# Fitting an antibody to a helical WXG100 protein

One glutamate stands out on the target's helical surface: it lies where the antibody's heavy and light chains meet, and both touch it. The target is a WXG100 family type VII secretion target from Planctomycetaceae, and the binder is an antibody Fv. Every structure and binding outcome described here is computed rather than measured.

Target sequence: MQIGNLQAGAGKLQDSLERLETTWGRVSDAWRDEQSRRFEEEHLRHVAEDVQAVLPAVAHVVQVLQSAGRELSDC

Starting antibody: VH: QVQLVESGGGLVQPGGSLRLSCAASGFTLSSVYMSWVRQAPGKGLEWVSAIVGGGGLIYYADSVKGRFTISRDNSKNTLYLQMNSLRAEDTAVYYCARGYSEDGPPSELAVWGQGTLVTVSS VL: QSALTQPASVSGSPGQSITISCTGTSSDIGLLDRVSWYQQHPGKAPKLMIYGVSTRPSGVSNRFSGSKSGNTASLTISGLQAGDEADYYCSSRNYFNFQLVFGTGTKVEIK

Numbering is sequential along each chain. Antibody residues are marked heavy or light, and all others belong to the target.

The glutamate is E18. At the start it forms a hydrogen bond with heavy Y59 and a salt bridge with light R93, while heavy V52, L57 and P106 pack around it. CDR-H2 also meets target E21, and CDR-L3 covers a nonpolar patch around target L55, P56 and A59. Each step alters the current lead, the best design so far.

## Step 1

Problem: What does shortening a CDR-L1 side chain with light I29V do?

Solution: Predicted binding is essentially unchanged, and the starting design stays. Neither residue holds a contact with the target, so the lost methyl group probably matters little. Elsewhere, light R93 gains packing against target Q14.

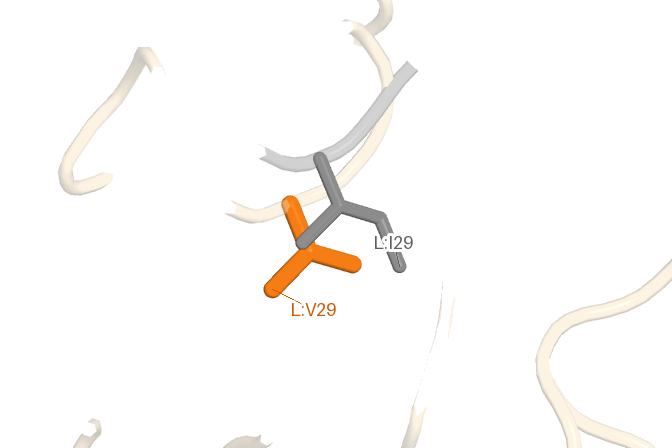
Light I29V, with no target residue near enough to draw; close-ups show old side chains in gray, new ones in orange and target residues in blue. Throughout, dashed lines are the polar contacts of just the one model drawn; some don't hold up in repeat predictions, and the text doesn't count them.

## Step 2

Problem: Light F96G removes a ring from CDR-L3. What follows?

Solution: Predicted binding is stronger, and this becomes the current lead. The phenylalanine rested on target P56 and A59, which glycine only grazes. However, light L31 now packs against target G4, and light Y95 against target Q7. Less bulk or a freer backbone may let these neighbors settle closer.

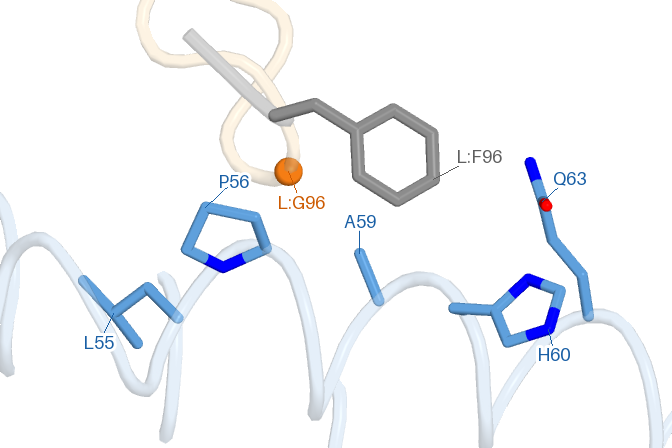
Light F96G beside target L55, P56, A59, H60 and Q63.

## Step 3

Problem: How does heavy Y59K, in CDR-H2, fare?

Solution: Computed binding goes down, so the change is dropped. Tyrosine packed against target E18 and hydrogen-bonded to it, whereas lysine merely brushes target Q52. The antibody shifts: heavy V52 and L57 lose their packing on E18, and new contacts form at target E21 and T22. An opposite charge nearby does not guarantee a salt bridge.

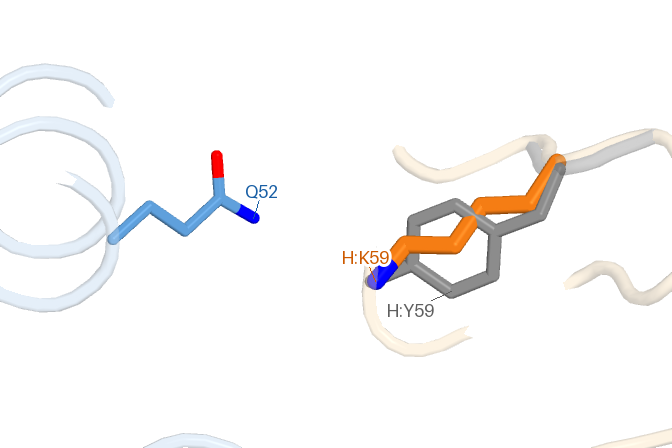
Heavy Y59K near target Q52, with the old binder overlaid on the new pose.

## Step 4

Problem: What happens with heavy V32I and light G96F together?

Solution: The pair is predicted to bind worse and is set aside. In CDR-H1, valine and isoleucine both skim target T22. The restored phenylalanine meets target A59, while light L31 loses target G4. This partly mirrors step 2 and points to the ring, although heavy V32I is not tested alone.

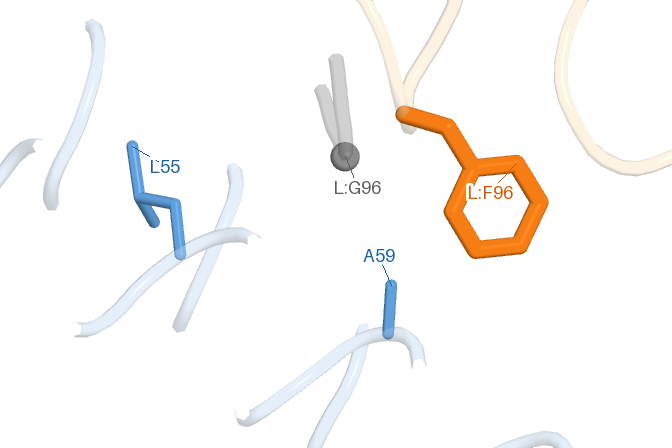
Light G96F beside target L55 and A59.

## Step 5

Problem: Heavy Y33K/V52K puts lysines in CDR-H1 and CDR-H2. What is the effect?

Solution: Predicted binding is much weaker, and the lead stands. Heavy V52 lay against target E18, with heavy Y33 at the fringe of target E18 and T22. The variant cannot be placed reliably, so its contacts are unknown. Two long, charged side chains may be hard to bury here.

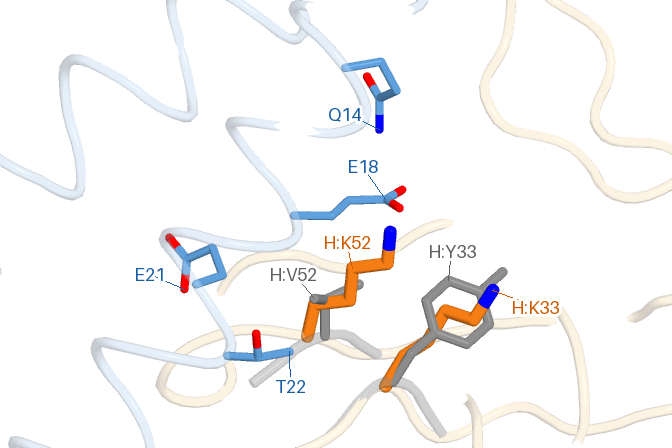
Heavy Y33K/V52K overlaid on the earlier pose, with target Q14, E18, E21 and T22.

## Step 6

Problem: How does CDR-H2 respond to heavy L57M/Y59H?

Solution: Predicted binding is reduced, and neither change is kept. Leucine spanned target L17, E18, E21 and Q52, but methionine retains only E21. Histidine makes no lasting contact to replace the tyrosine's hold on E18. New hydrogen bonds elsewhere, including one from heavy S107 to E18, apparently do not compensate.

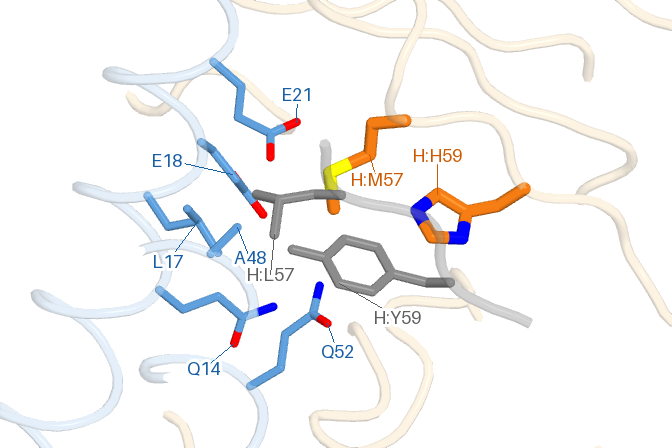
Heavy L57M/Y59H among target L17, E18, E21 and Q52.

## Step 7

Problem: What comes of pairing heavy L57K with light F98R?

Solution: The pair is predicted to be severely damaging and is discarded. Heavy L57 covered target L17 and its neighbors, and light F98, in CDR-L3, covered target Q14, Q52, L55 and P56. No dependable complex emerges. Both positions plausibly need nonpolar bulk, but their effects cannot be separated.

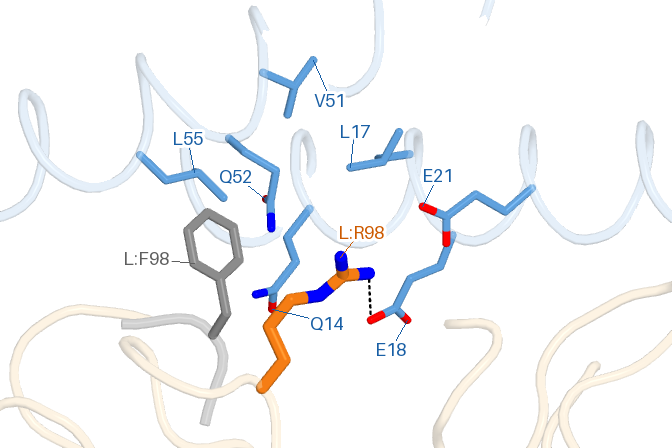
Light F98R with target Q14, V51, Q52 and L55.

## Step 8

Problem: Where does heavy L57G/Y59M leave the design?

Solution: Computed binding goes down sharply, so the lead holds. Glycine has no side chain to replace the leucine's broad packing, and methionine lacks the tyrosine hydroxyl suited to target E18. Either loss could matter, though the modelled placement is too uncertain to show how.

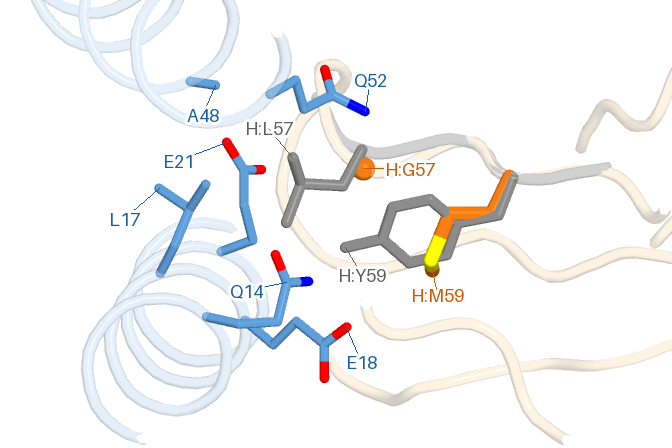
Heavy L57G/Y59M overlaid on the earlier pose, with target L17, E18, E21 and Q52.

## Step 9

Problem: What should we expect from heavy V52R/L57I?

Solution: This variant is predicted to bind far worse and is not retained. Both original residues pressed against target E18, and the new contacts are unresolved. Arginine may be too large for the valine's space, while isoleucine branches nearer the backbone than leucine and could also fit differently.

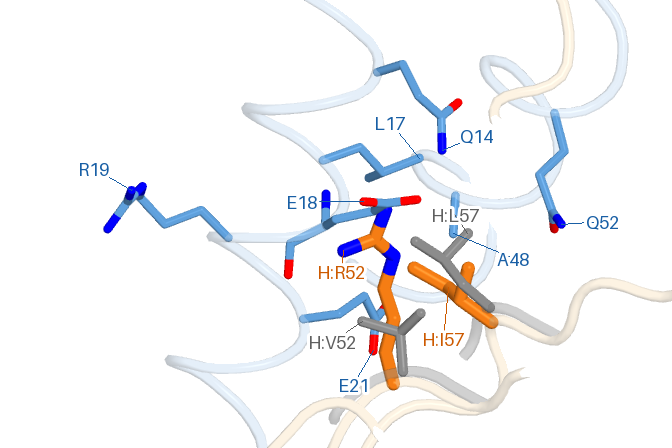
Heavy V52R/L57I overlaid on the earlier pose, with target L17, E18, R19 and E21.

## Step 10

Problem: How do heavy Y59L and light R93Y act together?

Solution: Predicted binding is greatly reduced, and both are dropped. Target E18 had a hydrogen bond from heavy Y59 and a salt bridge from light R93 in CDR-L3. Leucine cannot supply the first, nor tyrosine the second. No trustworthy structure results, but leaving a carboxylate short of partners is a likely cost.

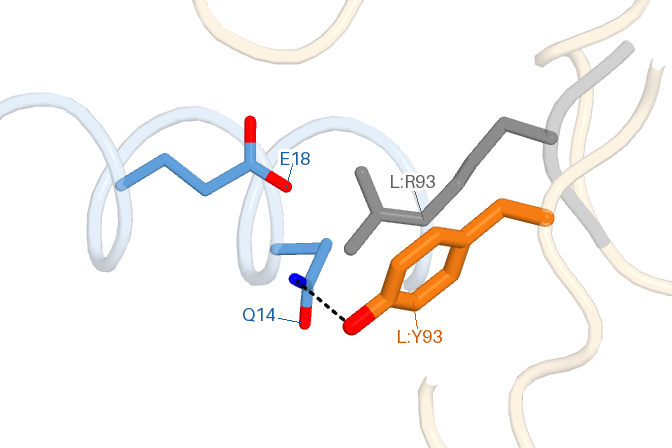
Light R93Y near target Q14 and E18.

## Step 11

Problem: Heavy L57H/P106L alters CDR-H2 and CDR-H3. What results?

Solution: Predicted binding is far weaker, leaving the lead as it is. Leucine and proline both flanked target E18, and the variant has no clear bound arrangement. Histidine adds polarity to a packing position, and losing proline may loosen CDR-H3. Either could be responsible.

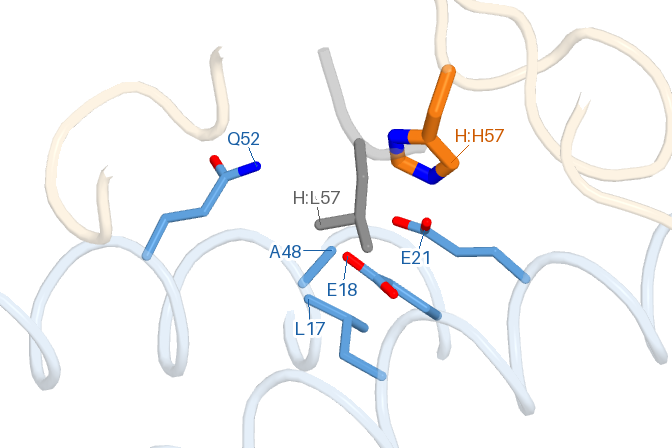
Heavy L57H among target L17, E18, E21, A48 and Q52.

## Step 12

Problem: What does heavy V52Y do alone?

Solution: It is predicted to be damaging, so valine stays. Valine fitted against target E18, whereas the tyrosine variant cannot be positioned with confidence. Along with the lysine and arginine tried here in pairs, this suggests limited room.

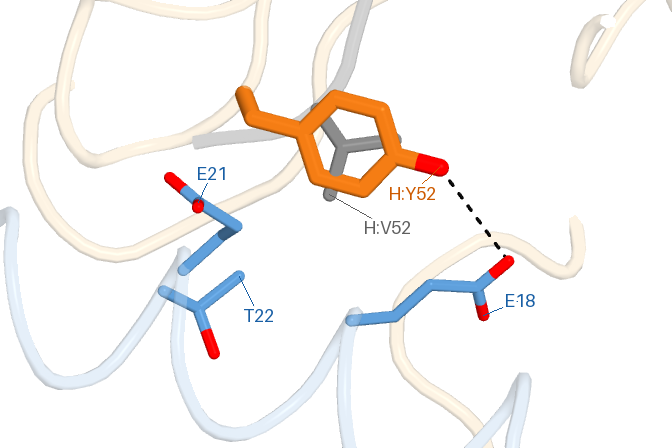
Heavy V52Y beside target E18, E21 and T22.

## Step 13

Problem: How does heavy Y59R compare with the current lead?

Solution: It is predicted to bind worse and is left behind. Like lysine, arginine gives up target E18 and scarcely reaches target Q52, although the light Y95 backbone gains a hydrogen bond to target Q14. Tyrosine's rigid ring and well-placed hydroxyl seem to matter more than charge.

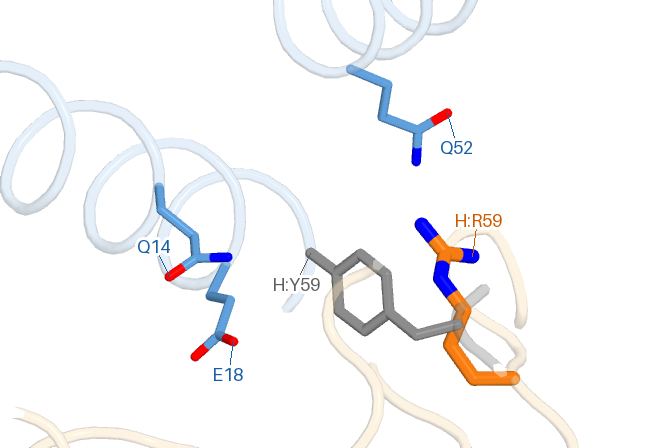
Heavy Y59R with target Q14, E18 and Q52.

## Step 14

Problem: Heavy V32Y adds a ring to CDR-H1. What is the outcome?

Solution: The change is predicted to be tolerated, without enough benefit to replace the lead. Tyrosine, like valine, only skims target T22. Light L32 gains target K12, while heavy S30 loses its hydrogen bond to target D29 and light Y95 leaves target A10 and A59. These contacts do not explain the even result.

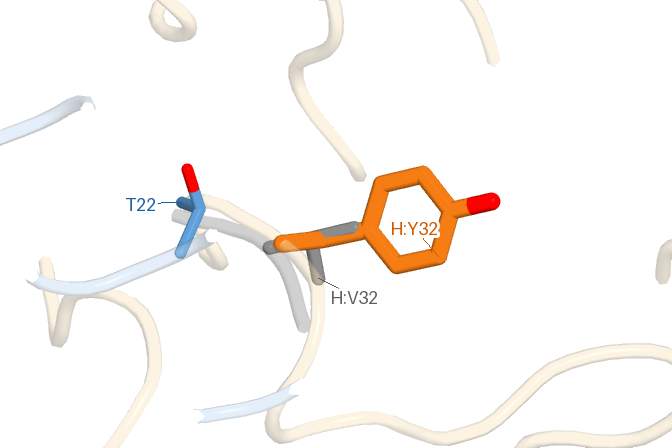
Heavy V32Y near target T22.

## Step 15

Problem: What follows from heavy G53R with light Y95S?

Solution: Computed binding goes down steeply, and neither is adopted. Heavy G53, in CDR-H2, lay just within reach of target E21 and T22. Light Y95, in CDR-L3, covered target Q7, A10 and A59. Without a reliable model of the complex, crowding by arginine and loss of the ring both remain possible causes.

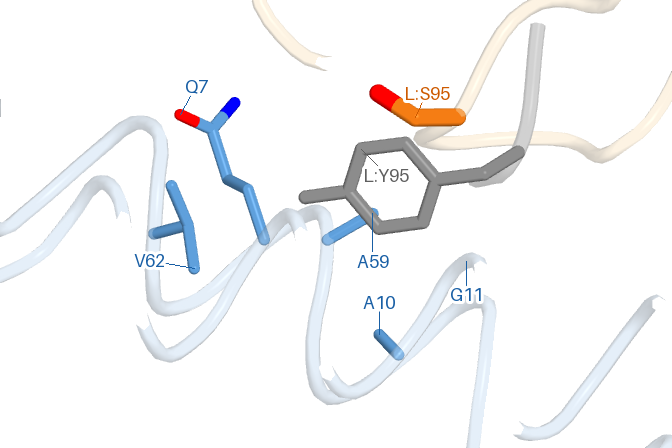
Light Y95S overlaid on the earlier pose, with target Q7, A10, G11, A59 and V62.

## Step 16

Problem: How does the design fare with heavy G56N/E102L?

Solution: Predicted binding is improved, and both changes enter the lead. In CDR-H2, asparagine keeps glycine's backbone hydrogen bond to target E21 and adds hydrogen bonds to target E21, E40 and R45. Its amide can both donate and accept, which suits this mix of charges. The backbones of heavy G54 and G55 also bond to E21.

In CDR-H3, a glutamate that hardly met target R19 becomes a leucine lying against target R26, whose long side chain offers nonpolar surface. Neither change can be credited alone.

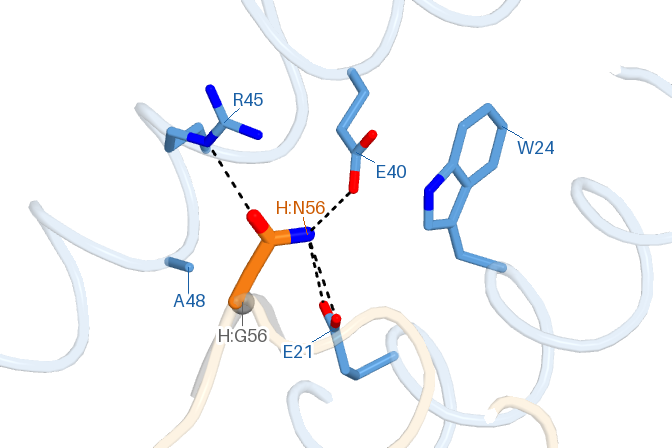
Heavy G56N among target E21, W24, E40, R45 and A48.

## Step 17

Problem: What does light I29V/L32Y do in CDR-L1?

Solution: The pair is predicted to be advantageous and is carried forward. Tyrosine preserves leucine's packing on target G11, extends it to target D15, and hydrogen-bonds to target Q14 and D15. A ring can lie close to a helix at glycine while its hydroxyl reaches polar neighbors. Light I29V again makes no steady contact and was neutral in step 1, so the tyrosine is the likelier contributor.

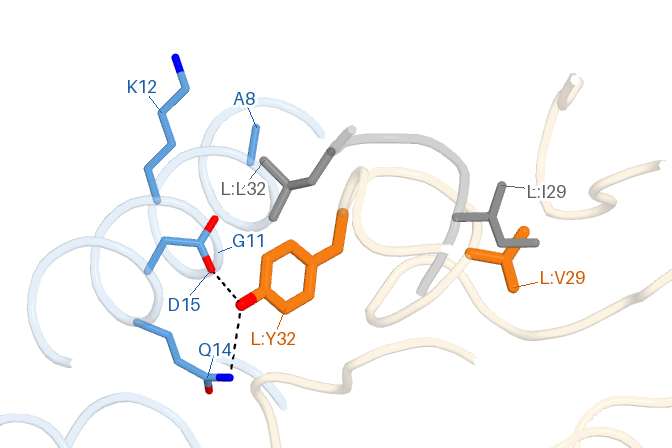
Light I29V/L32Y with target A8, G11, K12, Q14 and D15.

## Step 18

Problem: What is the effect of heavy G99R, in CDR-H3?

Solution: Predicted binding is much weaker, so glycine stays. Glycine had no stable target contact, and arginine only brushes target E18. Salt bridges from light R34 to E18 and from heavy D103 to target R26 disappear, while CDR-L1 gains some contacts. The added bulk and charge may disturb the surrounding loops.

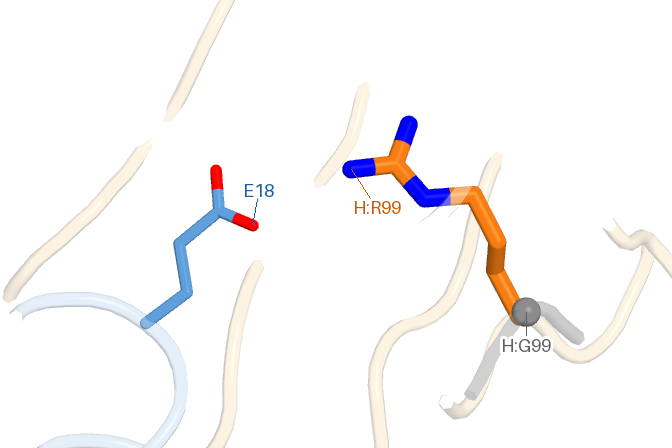
Heavy G99R near target E18.

## The resulting design

The best design comes from step 17 and carries heavy G56N/E102L and light I29V/L32Y/F96G. It is predicted to bind far better than the start, with moderate confidence in the modelled interface.

Final antibody: VH: QVQLVESGGGLVQPGGSLRLSCAASGFTLSSVYMSWVRQAPGKGLEWVSAIVGGGNLIYYADSVKGRFTISRDNSKNTLYLQMNSLRAEDTAVYYCARGYSLDGPPSELAVWGQGTLVTVSS VL: QSALTQPASVSGSPGQSITISCTGTSSDVGLYDRVSWYQQHPGKAPKLMIYGVSTRPSGVSNRFSGSKSGNTASLTISGLQAGDEADYYCSSRNYGNFQLVFGTGTKVEIK

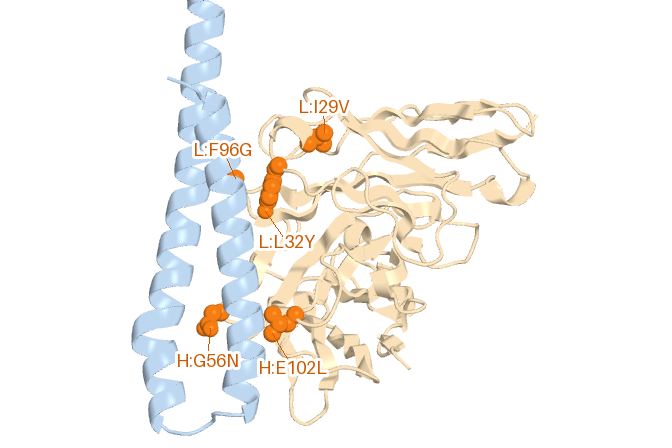
The final complex, with the target pale blue, the binder pale orange and side chains that differ from the start as orange spheres.

## What this target wants

The predictions favor enclosing target E18 with a compact valine at heavy 52, leucine at heavy 57 and a hydrogen-bonding tyrosine at heavy 59, while light R34 and R93 supply salt bridges. Along the helices they favor the aromatic light Y95 and F98, with glycine at light 96, and a tyrosine at light 32 reaching target Q14 and D15. They also favor, as a pair, an amide at heavy 56 facing target E21, E40 and R45, and a nonpolar side chain at heavy 102 against target R26.

They disfavor extra bulk at heavy 52, phenylalanine at light 96 and the replacements tried for heavy Y59. Above all, they discourage adding positive charge simply because the site has glutamates: every variant that introduces lysine or arginine is predicted to bind worse.